The binder covers a largely helical surface of its target, a bacterial HTH araC/xylS-type domain-containing protein. On one side, threonine, tyrosine and leucine side chains lie under the heavy chain of an antibody Fv. On the other, lysine and arginine side chains and a short loop face mostly the light chain.

Target sequence: MLTITTPALEAKRKGLTHTRLQQVLGYICTHLDSAEPTLRERDLSLTELAEVISISPTYFATLFKQAMGISPRQYVIQQRVEQAKLMLSKTDLAIADIALQVGFSSQSHLTQHIKRSTGKTPKQIR

Starting Fv: VH: QVQLVQSGAEVKKPGASVKVSCKASGYTFTHGLLHWVRQAPGQGLEWMGYIFAGIDETKYNEKFKGKATMTSDTSASTAYMELSSLRSDDTAVYYCARADVFDDQGAYYWGQGTTVTVSS VL: DIVMTQSPSTLSASVGDRVTITCKASQSFYENLAWYQQKPGKAPKLLISDTDKLQSGVPSRFSGSGSGTEFTLTISSLQPDDFATYFCQQDFNTLLTFGQGTKLEIK

Residues are numbered sequentially along each chain, not by an antibody scheme. Nothing here is measured experimentally; structures and binding effects alike are computational predictions.

## Light-chain T51->D

What would you expect from light-chain T51->D in CDR-L2? Expect stronger binding, probably. The threonine only grazes target R116, whereas aspartate rests against it and forms a salt bridge. Light-chain D50 gives up its own bridge to that arginine, and light-chain Y30 gains a hydrogen bond to target S117. The new acid may be better placed to meet the positive charge. This substitution is carried forward.

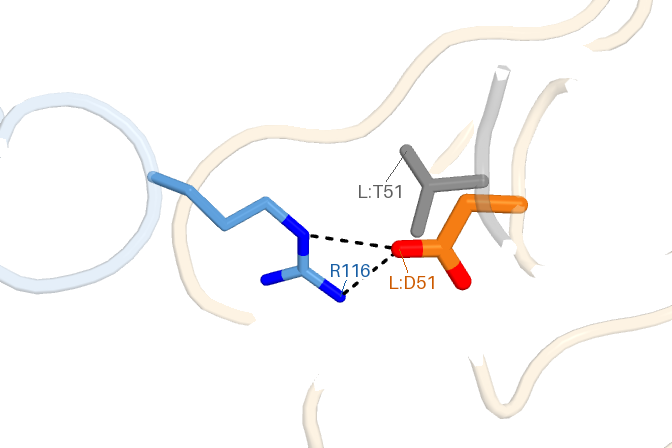
Light-chain T51->D beside target R116, with the old side chain gray, the new one orange and the target residue blue. The close-ups each come from a single predicted structure, whose polar contacts are dashed; a bond that most other predictions lack is treated as absent in the text.

## Light-chain D91->Q

How would light-chain D91->Q in CDR-L3 affect complex formation? It is predicted to be strongly disfavoured relative to the best design so far. The aspartate forms a salt bridge with target K65, which neutral glutamine cannot reproduce. The variant has no reliable modelled pose, so blaming the lost charge is an inference. Aspartate stays.

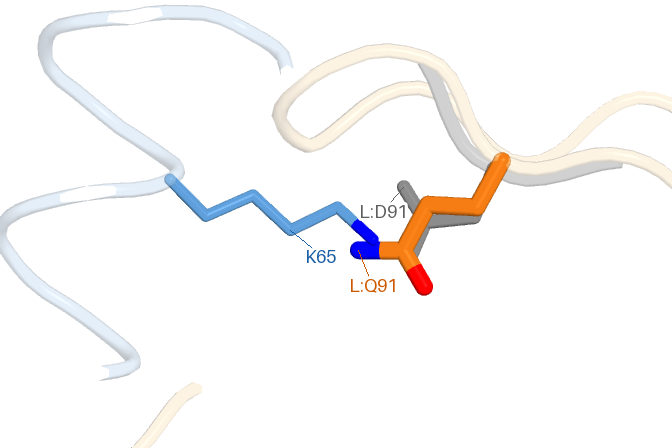
Light-chain D91->Q near target K65, with the variant laid onto the earlier pose.

## Heavy-chain F52->Q

What affinity change is expected for heavy-chain F52->Q in CDR-H2? A large decrease is predicted. The phenylalanine lies against target Y59, T62, L63 and Q66, along one face of a helix. A flexible, polar glutamine probably covers that patch poorly, although the variant cannot be placed with confidence. It is set aside.

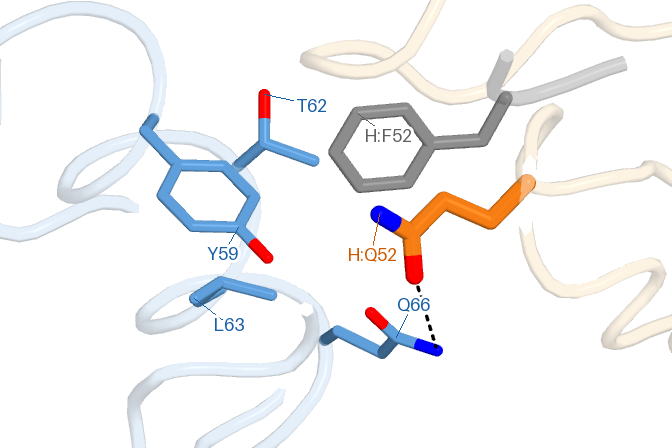
Heavy-chain F52->Q with target Y59, T62, L63 and Q66.

## Heavy-chain F52->V

Should heavy-chain F52->V go into an affinity-maturation round? No; it seems to undermine predicted binding severely. Valine is hydrophobic, but it is short and branched where phenylalanine offers the target helix a broad ring. No dependable pose emerges, yet the result suggests that nonpolar character alone is not enough here.

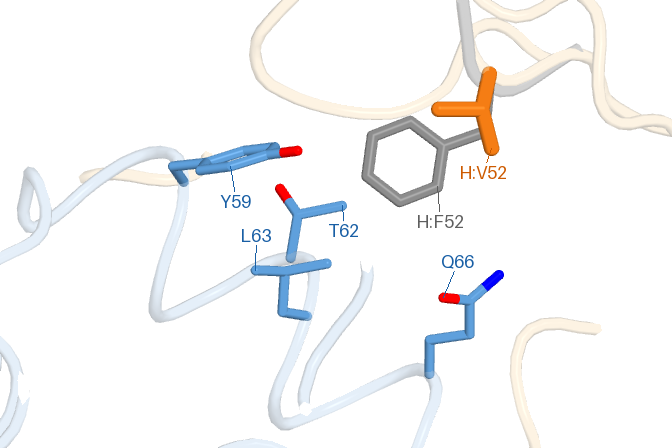
Heavy-chain F52->V laid onto the earlier pose, beside target Y59, T62, L63 and Q66.

## Heavy-chain Y50->S

What, if anything, would heavy-chain Y50->S in CDR-H2 do to binding? It is predicted to weaken it greatly. The tyrosine only brushes target Q66, and the variant's placement is uncertain, so contacts do not explain the loss. The ring may support neighbouring binder loops, and it is retained.

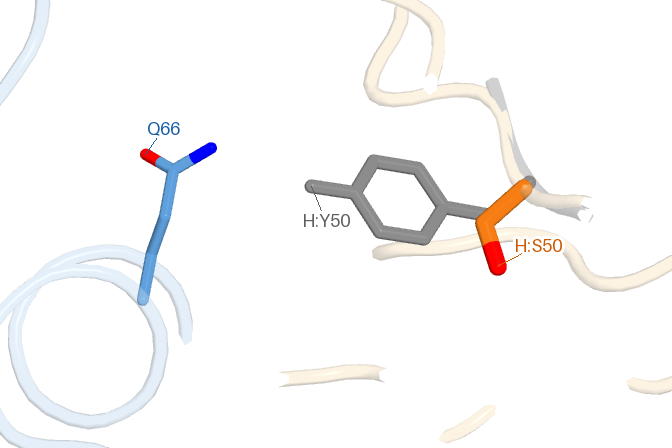
Heavy-chain Y50->S laid onto the earlier pose, near target Q66.

## Light-chain E31->D

What would you expect if light-chain E31->D were made in CDR-L1? Expect roughly unchanged binding. In the best design so far, the glutamate forms a salt bridge with target R73. The shorter aspartate instead pairs with target K65 and makes a backbone hydrogen bond with target R116. Heavy-chain Y50 gains a hydrogen bond to target Q66, while heavy-chain D104 loses its bridge to target R73. These exchanges appear to cancel, and glutamate stays.

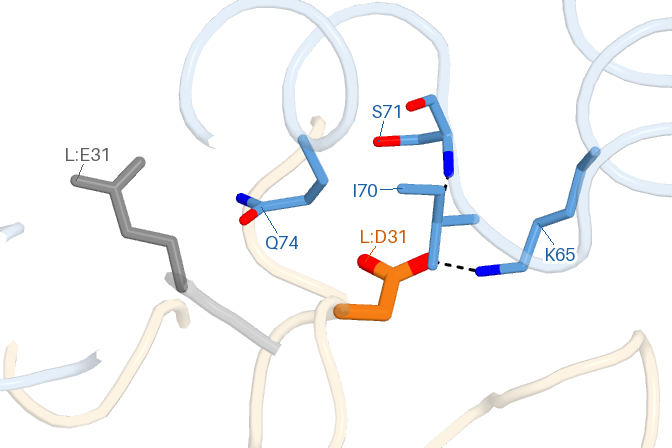
Light-chain E31->D with target K65, I70, S71 and Q74, the old binder laid onto the new pose.

## Heavy-chain G32->H

Can you predict the effect of heavy-chain G32->H, in CDR-H1, on complex formation? It is predicted to be favoured. Glycine scarcely reaches target T62, while histidine supplies a ring that settles against target T58. Heavy-chain F102 also meets that threonine, and heavy-chain I55 reaches target Q66.

The added packing seems to outweigh the loss of hydrogen bonds from heavy-chain H31 to target S56 and light-chain Y30 to target S117, and of the bridge from heavy-chain D104 to target R73. This becomes the best design so far.

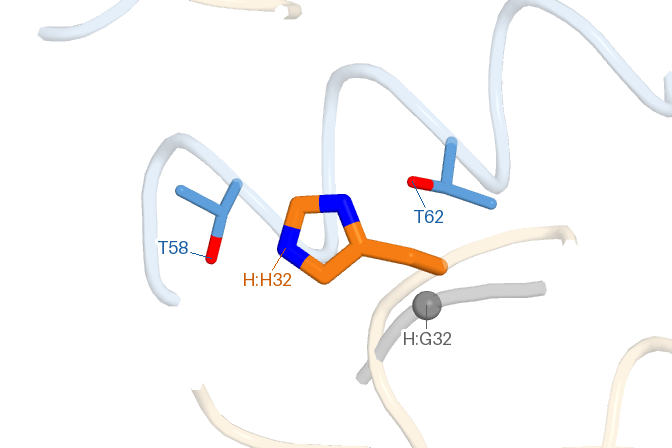
Heavy-chain G32->H with target T58 and T62.

## Heavy-chain H31->M

What is the expected affinity change for heavy-chain H31->M, next door? A large computed decrease. Methionine keeps the histidine's contact with target Y59 and backbone hydrogen bond with target T62, and even adds packing against target T58. However, heavy-chain F52 and I55 both lose contact with target Q66. The local contacts do not explain the drop, which may arise in the neighbouring loop. Histidine is kept.

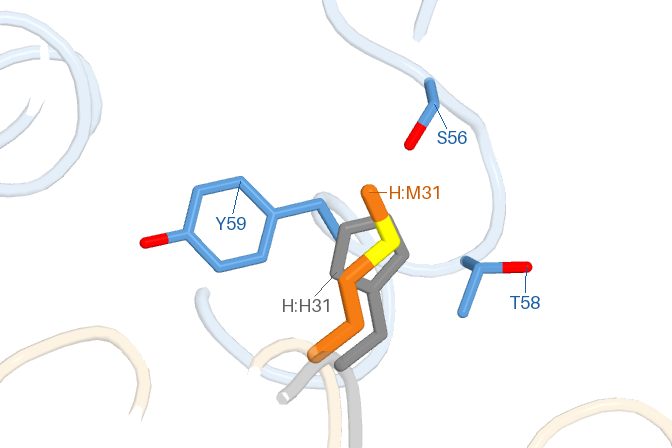
Heavy-chain H31->M with target S56, T58 and Y59.

## Heavy-chain V101->L

Does heavy-chain V101->L, in CDR-H3, belong in an affinity-maturation round? No; predicted binding falls sharply. Valine fits against target T58 and A61, while leucine holds no lasting contact with the target. Light-chain Y30 regains its hydrogen bond to target S117, but that does not compensate. The site probably suits a compact side chain.

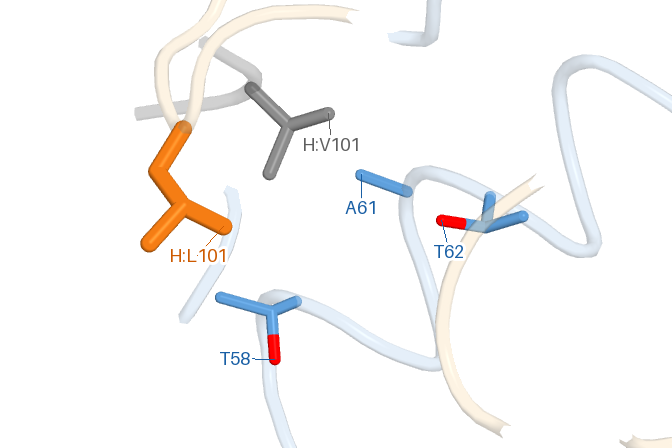
Heavy-chain V101->L with target T58, A61 and T62.

## Heavy-chain Y50->G

What might heavy-chain Y50->G do to binding strength? Expect it to be much weaker. As with serine, the slight contact with target Q66 is too little to explain the result, and no trustworthy pose is found. Both replacements remove a large ring, which fits a supporting role within the binder. Tyrosine stays.

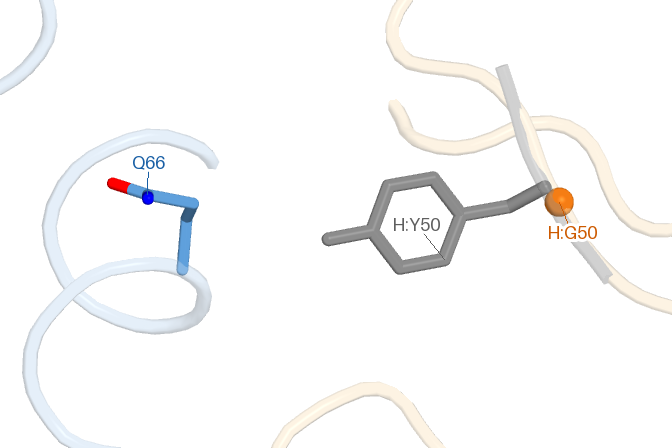
Heavy-chain Y50->G laid onto the earlier pose, near target Q66.

## Heavy-chain Q105->G

What would you expect from heavy-chain Q105->G in CDR-H3? Expect stronger binding, most likely. Glutamine leans on target S71, whereas glycine merely skims target R73 and Q74. Its neighbour, heavy-chain D104, now hydrogen-bonds to target S71 and both packs against and forms a salt bridge with target R73. Glycine may give that aspartate the room or backbone freedom it needs.

Heavy-chain F52 and I55 lose contact with target Q66, and light-chain D51 loses its bridge to target R116. Even so, this becomes the best design so far.

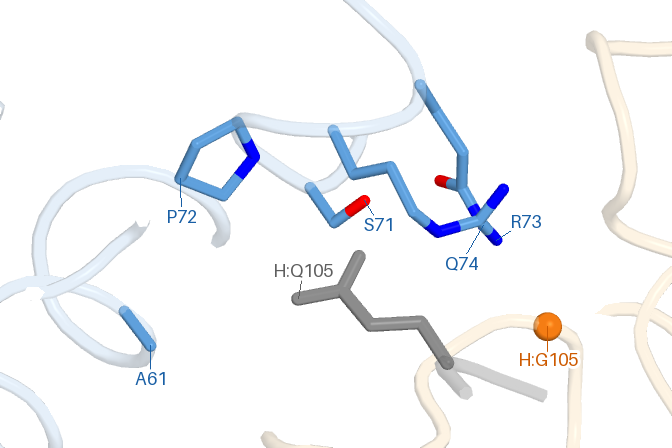
Heavy-chain Q105->G with target A61, S71, P72, R73 and Q74.

## Heavy-chain G105->M

How would complex formation respond to heavy-chain G105->M? It is predicted to be strongly disfavoured. Where glycine sits lightly by target R73 and Q74, methionine finds no stable partner, and the binder shifts. Hydrogen bonds from heavy-chain D104 to target Q74 and light-chain E31 to target H113 disappear, as does the bridge from light-chain D52 to target R116. Like glutamine, methionine may crowd the loop. Glycine stays.

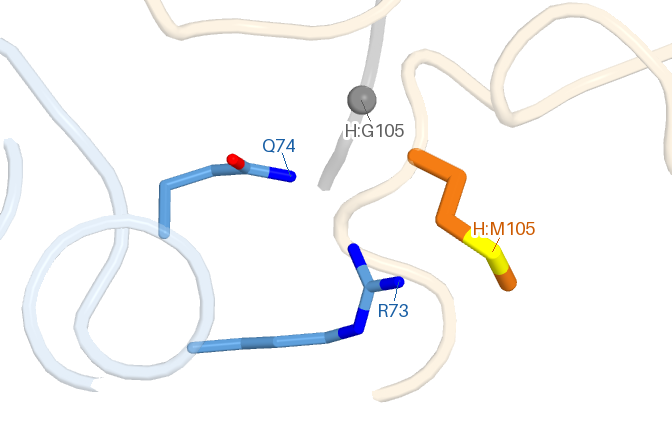
Heavy-chain G105->M with target R73 and Q74.

## Heavy-chain F52->H

What affinity change would you expect for heavy-chain F52->H? A steep decrease is predicted. Phenylalanine's packing against target Y59, T62 and L63 gives way to glancing contacts, and the pose moves. Heavy-chain H31 and D104 lose hydrogen bonds, and light-chain F92 leaves target G69. Together with glutamine and valine, histidine suggests that this patch needs both size and hydrophobicity. Phenylalanine remains.

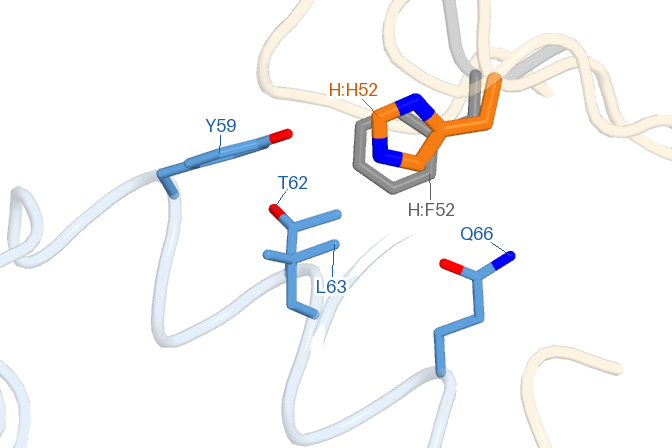
Heavy-chain F52->H with target Y59, T62, L63 and Q66.

## Heavy-chain F102->T

Should heavy-chain F102->T, in CDR-H3, enter an affinity-maturation round? No; it seems to reduce predicted binding. Phenylalanine spans target L46 and T58, while threonine only grazes the latter. Heavy-chain H31 and D104 also lose contacts. Gains elsewhere, including a salt bridge from light-chain E31 to target K65, may soften the cost of removing the ring.

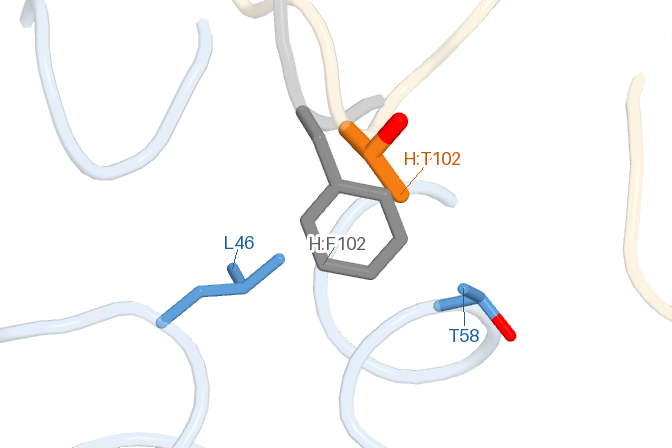
Heavy-chain F102->T with target L46 and T58.

## Heavy-chain E57->L

What, if anything, would heavy-chain E57->L in CDR-H2 do to binding? It is predicted to weaken it considerably. Glutamate hydrogen-bonds to target Q66, which a leucine side chain cannot do. Leucine instead lies against target M68, with the binder in a different pose. The polar contact may help set the binder's orientation, and glutamate is kept.

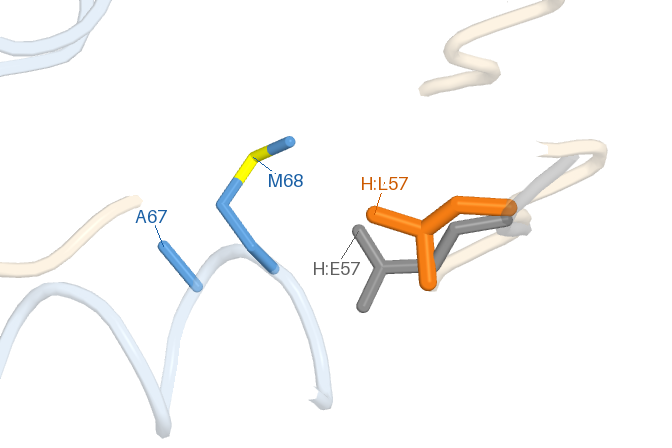
Heavy-chain E57->L with target A67 and M68, the old binder laid onto the new pose.

## Heavy-chain D104->R

What would you expect if heavy-chain D104->R were made in CDR-H3? Expect much weaker binding. Aspartate hydrogen-bonds with target S71 and Q74 and pairs with the charge of target R73. Arginine makes no persistent contact, plausibly because it is bulky and meets a like charge. The binder shifts, with heavy-chain V101 losing its packing against target A61 and heavy-chain F102 against target T58. Aspartate stays.

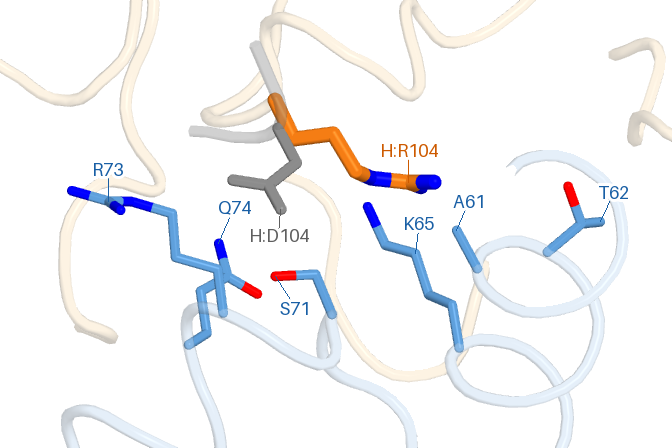
Heavy-chain D104->R with target A61, T62, K65, S71, R73 and Q74.

## What the predictions favour

The best design overall combines light-chain T51->D with heavy-chain G32->H and Q105->G. Its predicted binding is far better than that of the start, with moderate confidence in the modelled interface.

Its sequence: VH: QVQLVQSGAEVKKPGASVKVSCKASGYTFTHHLLHWVRQAPGQGLEWMGYIFAGIDETKYNEKFKGKATMTSDTSASTAYMELSSLRSDDTAVYYCARADVFDDGGAYYWGQGTTVTVSS VL: DIVMTQSPSTLSASVGDRVTITCKASQSFYENLAWYQQKPGKAPKLLISDDDKLQSGVPSRFSGSGSGTEFTLTISSLQPDDFATYFCQQDFNTLLTFGQGTKLEIK

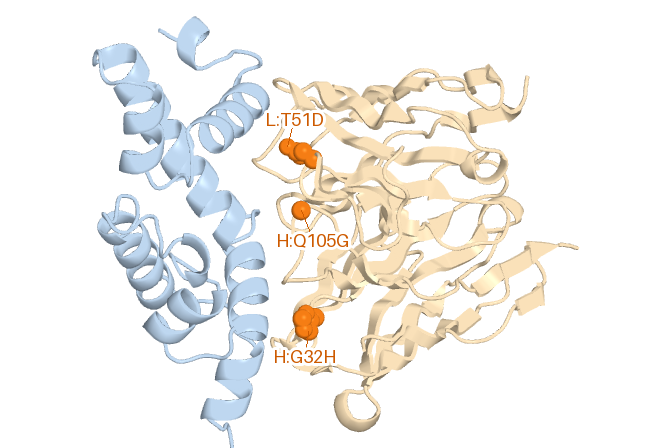
The whole final complex, with the target pale blue, the binder pale orange and side chains that differ from the start as orange spheres.

Along the target helix from T58 to Q66, the predictions favour closely fitted packing: large hydrophobic rings at heavy-chain F52 and F102, a compact side chain at heavy-chain V101, and histidines at heavy-chain positions 31 and 32. They also favour a hydrogen-bonding partner for target Q66 at heavy-chain E57.

Across the basic surface, they favour acids. Heavy-chain D104 meets target R73, light-chain D91 meets target K65, and light-chain positions 50 to 52 form an acidic run near target R73 and R116, although light-chain D51 no longer makes its own bridge in the final model. Light-chain position 31 accepts either glutamate or aspartate.

Residues with little direct contact matter too, with tyrosine preferred at heavy-chain position 50 and glycine at heavy-chain position 105. On these predictions, avoid shrinking the aromatic side chains, neutralising or reversing the key acids, putting methionine at heavy-chain position 31, or adding bulk at heavy-chain positions 101 and 105.